The target is ribosomal-protein-serine acetyltransferase.

Target sequence: MFIHRLEEHSWLKLLTMEDAESLFALIDSCRPHLRQWLPWVDSTQTAADSKTFIFQGLQKFAAGNGFEAGIWHRGQLAGVIGIHYMDRVNRKTSIGYWLGESFQGIGLMTKACKACIDYLFVEQGMNRVEIRCATENRRSRAIPERLGFTNEGTIRDAEWLYDHFVDHVVYGMLAREWKKCE

Starting binder sequence: VTEEEFERAYAEAYRETGASPERVAAMVFVAYWLRQERENGGPLTKAQVDRLQRYWLRRLRRIAAER

Here is the predicted structure of the unmutated complex.
């Protein structure tokens, strides 16, 4: 999945090393917005840190264990969607995502998630896709809710977020639920 | 690493693994990246990165064009 069109002006593209400067610039341009829910923002200090992230994503992709894709809108890098792992024994996987502040509210992440979930169920033969969100992260939670995921409960104190713990809600989708017509 | 060597490694890996073309391209890219780091005893130079990226992106463009 090198490039996948989402709609006329938007696409997913596997992050490559040439994207490191654009990725860092996007992160650096909206740090307060991103650090609200993302614990890695303060440790991303240079384009070299973004290069490391991209290379780790490529190693994961080469191993068949996931990937990190850029979400592009009108020629600009708008955010990232990633597959955290692919457990082929249990046929389960997990996705995570974020958008830059100026790319919110235009349906872009919903389209990106739908494309990745289609890929995971149809092409990769997964049975279960999981999305974990901080319980208070309304924007992140809206995505699995809109896509019809099941809320499977809360994991208390799931993540240390700079100076406090946050709970995670776990959303699950099954292949038979996704492929259902009618 | 030359582009000819990269392309030969791609063809061999594709035949041997049966993985998707995009994933095979990533396998070859990662393998040469790590090999060059070992040979350098440190990070790749800008020239090494530029060459390896160029080979890999050309391969990805060919894959997309064949679809």
């Amino acid at each position: 999945m090198f490039i996948h069109r989402l709609e006329e002006h938007s696409w997913l593209k596997l992050l490559t090393m040439e994207d490191a400067e654009s990725l860092f610039a996007l992160i650096d341009s909206c740090r307060p917005h991103l650090r609200q829910w993302l614990p890695w923002v303060d440790s991303t200090q240079t384009a070299a840190d973004s290069k490391t992230f991209i290379f780790q994503g490529l190693q994961k992709f080469a191993a068949g264990n996931g990937f990190e894709a850029g979400i592009w809108h009108r020629g600009q890098l708008a955010g990232v969607i990633g597959i955290h792992y692919m457990d082929r024994v249990n046929r389960k996987t997990s996705i995570g995502y974020w958008l830059g502040e100026s790319f919110q509210g235009i349906g872009l992440m919903t389209k990106a998630c739908k494309a990745c979930i289609d890929y995971l169920f149809v092409e990769q033969g997964m049975n279960r896709v999981e999305i974990r969100c901080a319980t208070e992260n309304r924007r992140s939670r809206a995505i699995p809710e809109r896509l019809g995921f099941t809320n499977e409960g809360t994991i208390r104190d799931a993540e240390w977020l700079y100076d406090h713990f946050v709970d995670h809600v776990v959303y699950g989708m099954l292949a038979r639920e996704w492929k259902k017509c009618e | 690493v030359t582009e000819e060597e990269f392309e030969r490694a791609y063809a061999e890996a594709y035949r041997e693994t049966g993985a998707s073309p995009e994933r095979v391209a990533a396998m070859v890219f990662v393998a040469y990246w790590l090999r060059q780091e070992r040979e350098n005893g440190g990070p790749l130079t800008k020239a090494q990165v530029d060459r390896l990226q160029r080979y890999w992106l050309r391969r990805l463009r060919r894959i997309a064009a064949e679809r």

All structures and outcomes here reflect a computed view of the interface, not laboratory measurements.

The first candidate combines the binder changes Arg23Tyr and Leu57Pro. Arg23, in helix 2, touches target Phe61, Ala62 and Gly64 and hydrogen-bonds to the Ala62 backbone, while Leu57, in helix 3, meets target Thr16 and Glu18. Relative to the starting design, the current lead, the pair is predicted to be severely damaging. No reliable binding arrangement emerges. Proline may disrupt helix 3, although either change could be responsible.

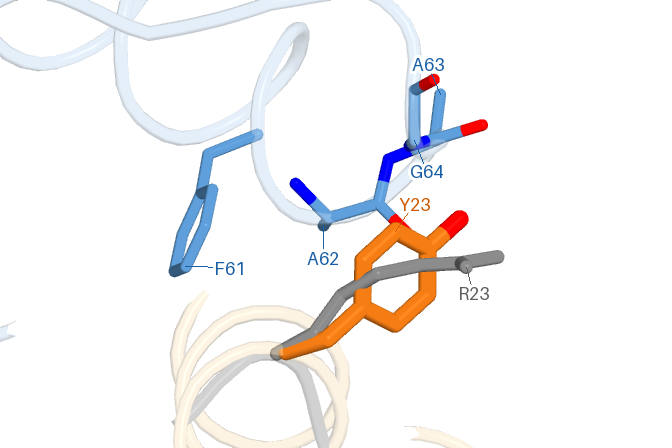
Arg23Tyr overlaid on the lead's pose near target Phe61, Ala62, Ala63 and Gly64, with the old side chain gray, the new orange and target residues blue. Each close-up shows one of several predicted models, with close polar atoms joined by dashes; the text counts only contacts that most of the models share.

Ala26Ile enlarges a helix 2 residue that rests against target Phe61 and Ala62. It is computed to be strongly unfavorable. Isoleucine reaches target Leu58 but loses Ala62, and binder Glu22, Arg23 and Gln53 also lose contacts, suggesting that its bulk shifts the binder.

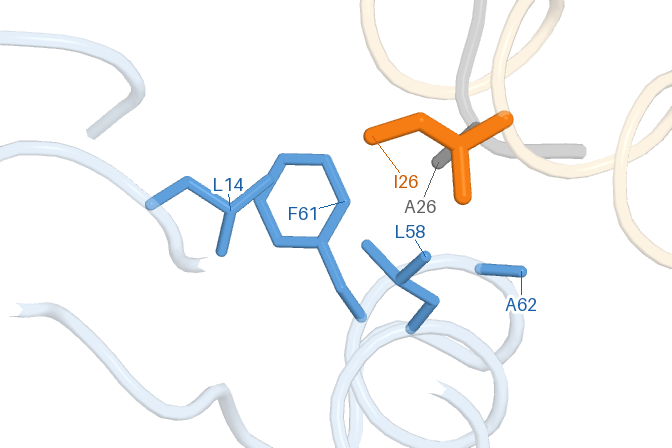
Ala26Ile with target Leu14, Leu58, Phe61 and Ala62.

Glu22Asp shortens an acidic helix 2 side chain lying against target Phe61. The change is predicted to be tolerated, with no clear gain, and is not kept. Aspartate retains Phe61, touches target Met1 and hydrogen-bonds to the Met1 and Phe2 backbone. Binder Gln53 no longer packs against target Glu18, which may offset these additions.

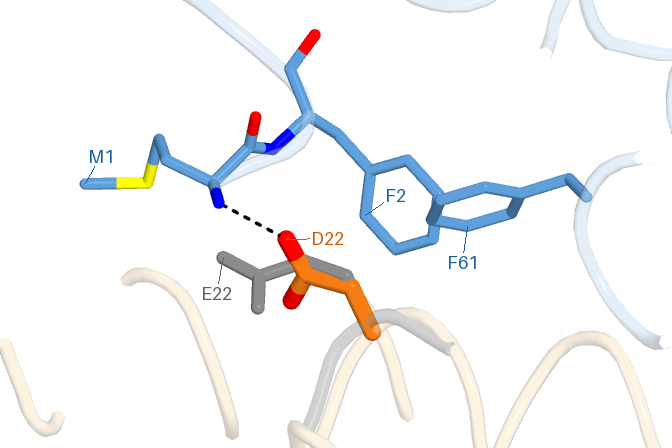
Glu22Asp with target Met1, Phe2 and Phe61.

Glu22Arg reverses the charge beside target Phe61, while Phe29Ile removes a helix 2 ring that contacts target Met17, Phe55 and Leu58. Together they are computed to be highly unfavorable. The binder's placement becomes uncertain, possibly because of the new charge, the lost aromatic surface or both.

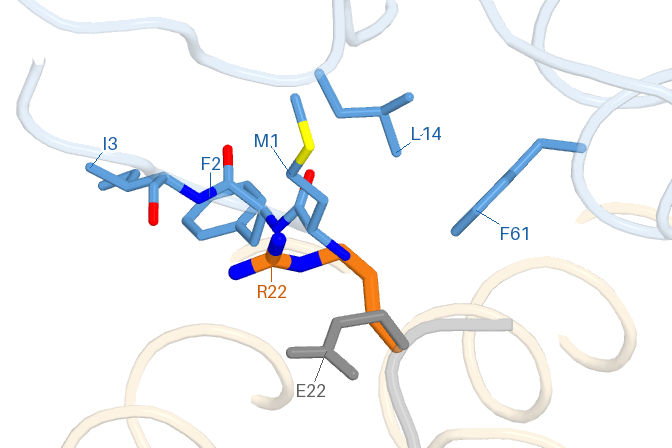
Glu22Arg overlaid on the lead's pose near target Met1, Phe2 and Phe61.

Arg23Val replaces the arginine that spans target Phe61, Ala62 and Gly64. This is predicted to be severely damaging, leaving no dependable model of the complex. Valine's side chain cannot hydrogen-bond to the Ala62 backbone and probably lacks the reach for the other contacts.

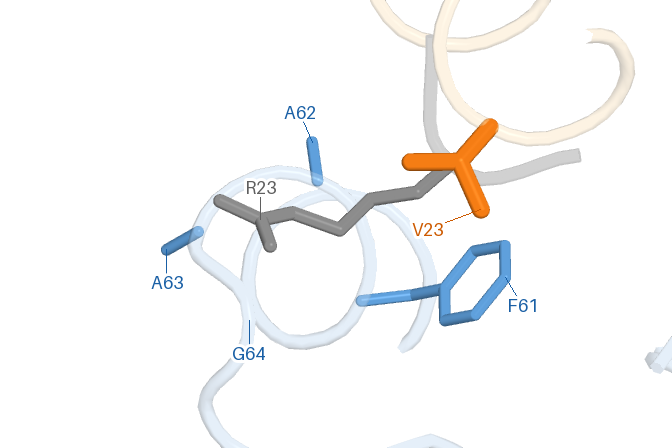
Arg23Val overlaid on the lead's pose near target Phe61, Ala62 and Gly64.

Met27Leu alters a helix 2 contact with target Ala62, and Phe29Met replaces the ring facing target Met17, Phe55 and Leu58. The candidate is computed to be strongly unfavorable and cannot be placed reliably. Both positions remain hydrophobic, so shape seems to matter at one or both.

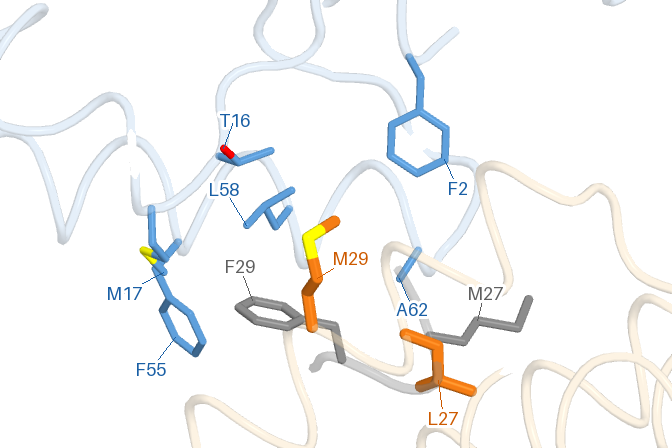
Phe29Met and Met27Leu with target Met17, Phe55, Leu58 and Ala62.

Met27Arg and Phe29Trp vary the same contacts, with a charge beside target Ala62 and a larger ring by Met17, Phe55 and Leu58. The prediction is that they are very damaging. The binding geometry is unresolved, and neither crowding by tryptophan nor burial of the charge can be singled out.

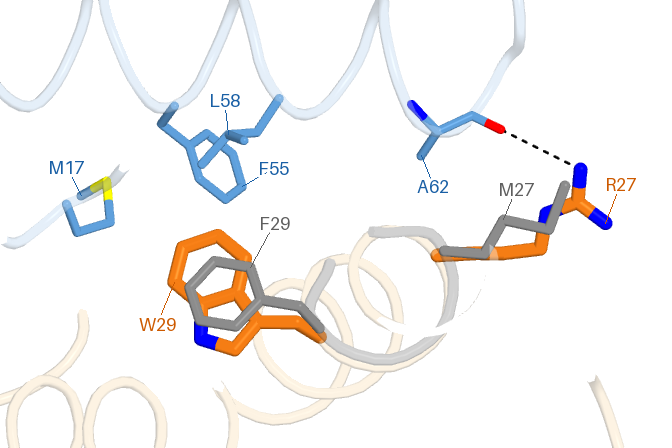
Phe29Trp and Met27Arg with target Met17, Phe55, Leu58 and Ala62.

Leu57Val trims the binder side chain that meets target Thr16 and Glu18. It is computed to be unfavorable. Valine keeps only Glu18, and binder Gln53 loses its hydrogen bond to that residue's backbone. Leucine's extra length probably helps seat helix 3.

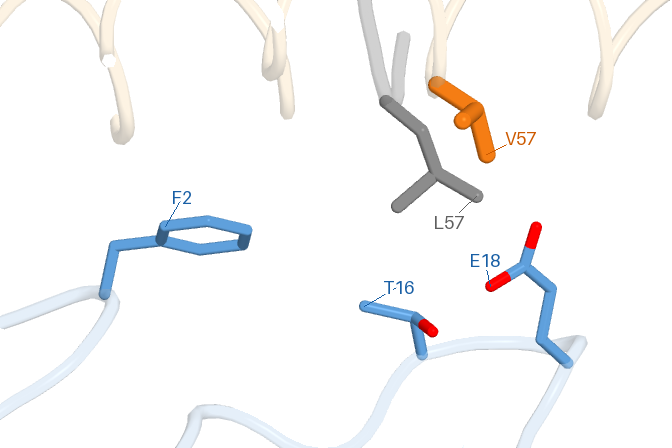
Leu57Val with target Phe2, Thr16 and Glu18.

Glu22Arg now appears alone, replacing the glutamate against target Phe61. It is predicted to be severely damaging, with no trustworthy placement. A long, positive side chain may suit the target's nearby amino terminus poorly, and this change could account for the earlier result with Phe29Ile.

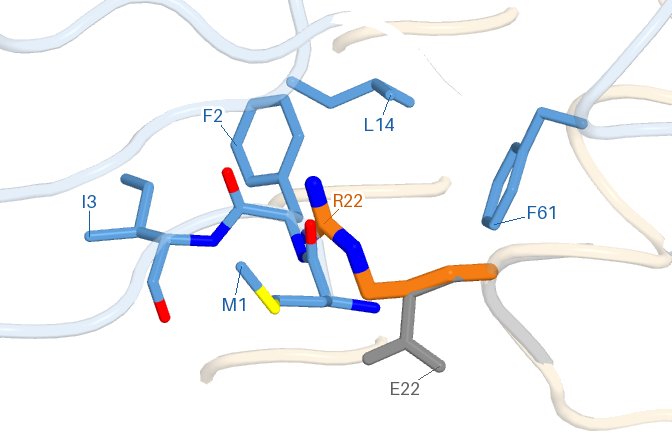
Glu22Arg overlaid on the lead's pose near target Met1, Phe2 and Phe61.

Arg23Ser puts a small hydroxyl side chain where arginine bonds to the target Ala62 backbone. The result is computed to be highly unfavorable, and the contacts cannot be assigned. Polarity alone appears insufficient, perhaps because serine is too short.

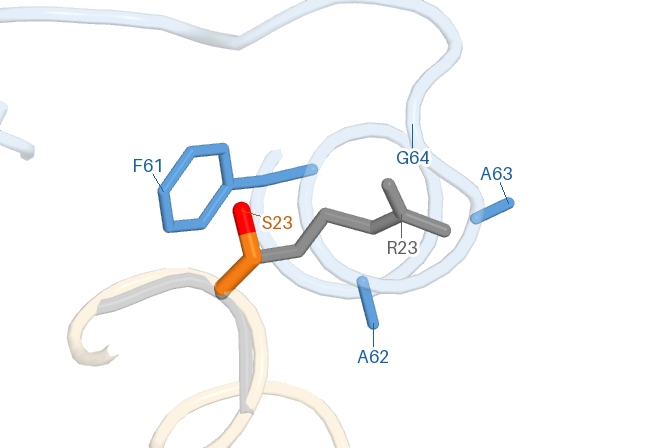
Arg23Ser overlaid on the lead's pose near target Phe61, Ala62 and Gly64.

Arg23Leu substitutes a nonpolar chain for the arginine lying along target Phe61, Ala62 and Gly64. Leucine is predicted to be very damaging, and no convincing complex results. Hydrophobic packing apparently cannot replace arginine's reach and hydrogen bonding.

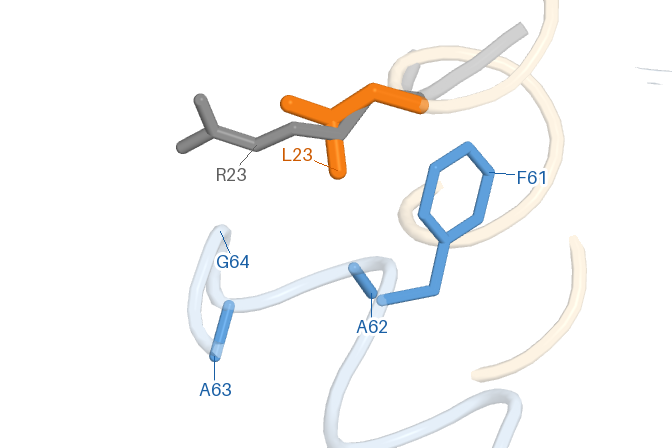
Arg23Leu overlaid on the lead's pose near target Phe61, Ala62 and Gly64.

Arg23Val, at the contact with target Ala62, is next paired with Leu60Phe, at a helix 3 position without a persistent target partner. The combination is computed to be strongly unfavorable. Its placement is uncertain, as with Arg23Val alone, so the added ring shows no sign of compensating.

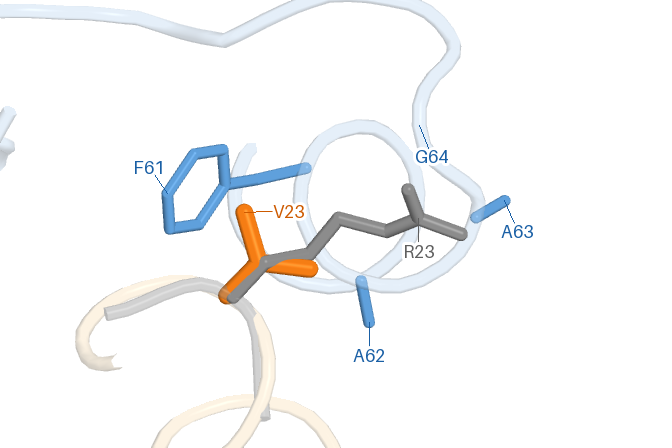
Arg23Val overlaid on the lead's pose near target Phe61, Ala62 and Gly64.

Arg23Glu reverses the charge of the residue bonded to target Ala62. The reversal is predicted to be severely damaging and yields no well-defined interface. Ala62 lies near the end of a target helix, where exposed backbone carbonyls would plausibly favor a positive hydrogen-bond donor over a carboxylate.

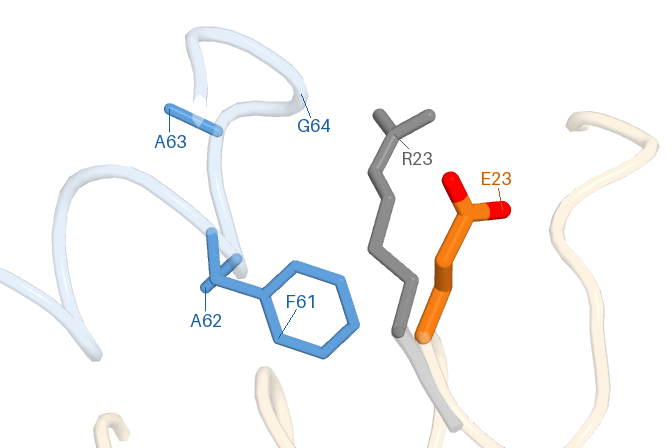
Arg23Glu overlaid on the lead's pose near target Phe61, Ala62 and Gly64.

Gln53Thr shortens a helix 3 residue that touches target Met17 and Glu18 and hydrogen-bonds to the Glu18 backbone. It is predicted to be advantageous, and this candidate replaces the starting design as the current lead. Threonine retains only the Met17 contact. The contacts do not explain the gain, although a compact side chain may fit more easily.

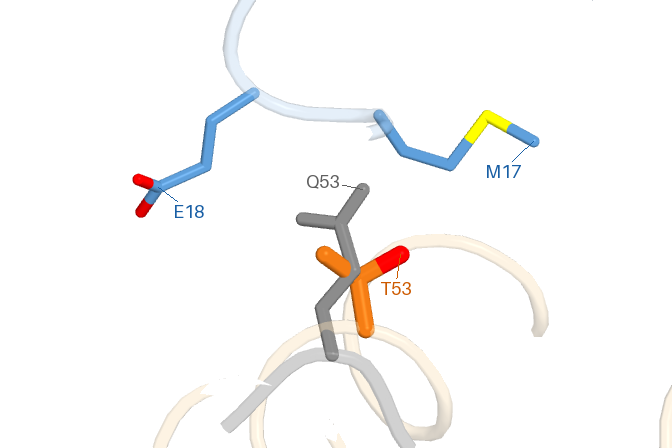
Gln53Thr with target Met17 and Glu18.

Thr53Lys and Leu57Phe enlarge the binder residues facing target Met17 and target Thr16 and Glu18, respectively. They are computed to be highly unfavorable, with no reliable arrangement of the two chains. Either may crowd the helix 3 side of the interface.

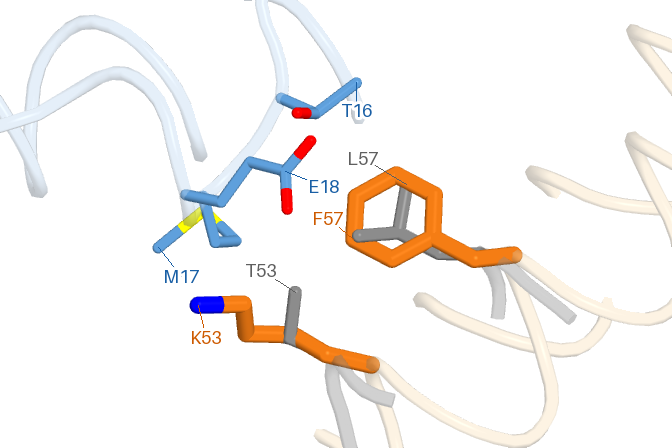
Leu57Phe and Thr53Lys with target Thr16, Met17 and Glu18.

Thr53Leu exchanges the threonine against target Met17 for a larger, nonpolar residue. This change is predicted to be very damaging, and the binder's position becomes doubtful. Because both glutamine and threonine are accommodated, lost polarity or leucine's shape is a likelier cause than size alone.

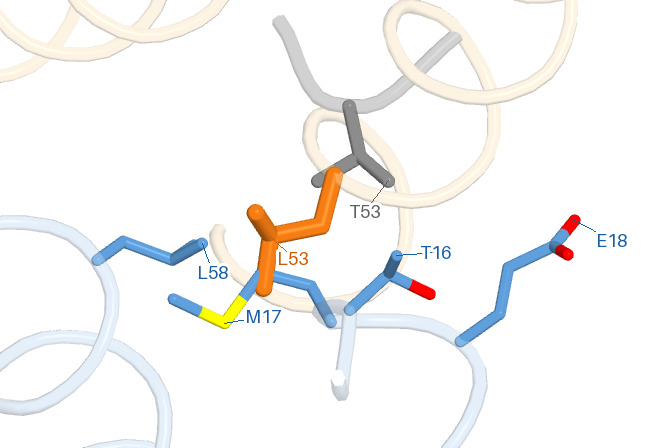
Thr53Leu overlaid on the lead's pose near target Thr16, Met17, Glu18 and Leu58.

Ala26Gly removes the methyl group against target Phe61 and Ala62, while Leu34Lys places a charge at a helix 2 contact with target Phe55. The pair is computed to be strongly unfavorable and leaves the interface undefined. Glycine may loosen the helix and lysine may disturb hydrophobic packing, but their effects are not separated.

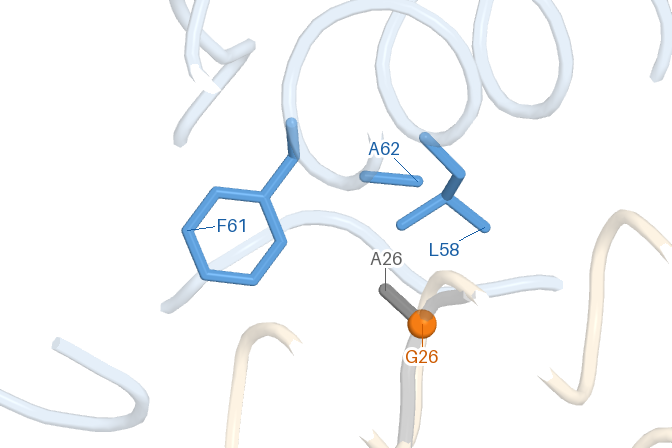
Ala26Gly overlaid on the lead's pose near target Leu58, Phe61 and Ala62.

Glu22Asp, beside target Phe61, is combined with Trp56His, which shrinks a helix 3 ring touching target Thr16 and Leu58 in the current lead. The candidate is computed to be favorable, and both changes are kept. Asp22 contacts target Phe2 and Phe61 and hydrogen-bonds to the Phe2 backbone, His56 retains only Leu58, and binder Thr53 gains target Glu18. The new bond or the smaller ring may improve the fit. Glu22Asp was neutral alone, but in the Gln53 background, so neither change can take sole credit.

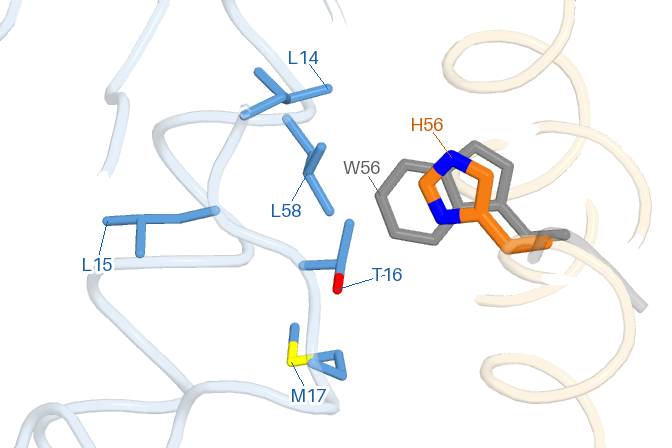
Trp56His with target Leu14, Leu15, Thr16, Met17 and Leu58.

This candidate is the best design overall. Its changes, Glu22Asp, Gln53Thr and Trp56His, are together predicted to be highly advantageous relative to the start, and its interface is modelled with confidence.

Final binder sequence: VTEEEFERAYAEAYRETGASPDRVAAMVFVAYWLRQERENGGPLTKAQVDRLTRYHLRRLRRIAAER

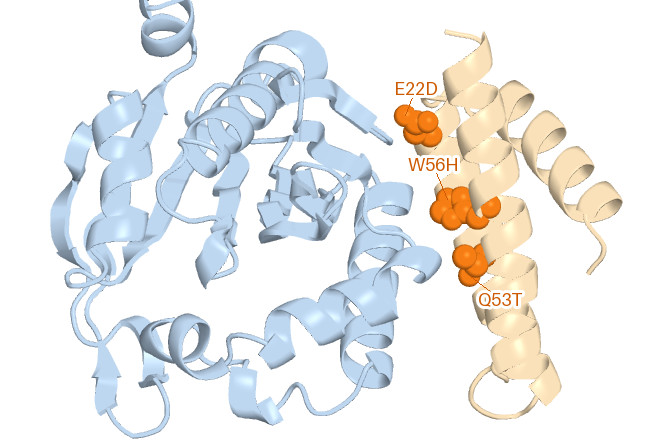
The final complex, with the target pale blue, the binder pale orange and side chains that differ from the start shown as orange spheres.

The predictions favor a binder whose helix 2 presents a hydrophobic face, formed by Ala26, Met27, Phe29, Val30, Trp33 and Leu34, to target Met17 and the helical stretch from Phe55 to Ala62. Alanine is preferred to the bulkier isoleucine at position 26. Support for Met27, Phe29 and Leu34 comes from paired changes, and for Val30 and Trp33 from contacts alone. Beside this face, the models favor an acidic residue at 22 and arginine at 23, which hydrogen-bonds to the target backbone.

On binder helix 3, they favor compact, polar threonine at 53 against target Met17 and leucine at 57 against target Thr16 and Glu18. Histidine at 56 is accommodated against target Leu58, at least alongside binder Asp22. The clearest changes to avoid are replacing Arg23, placing arginine at 22, adding branched bulk at 26, placing leucine at 53 and shortening Leu57.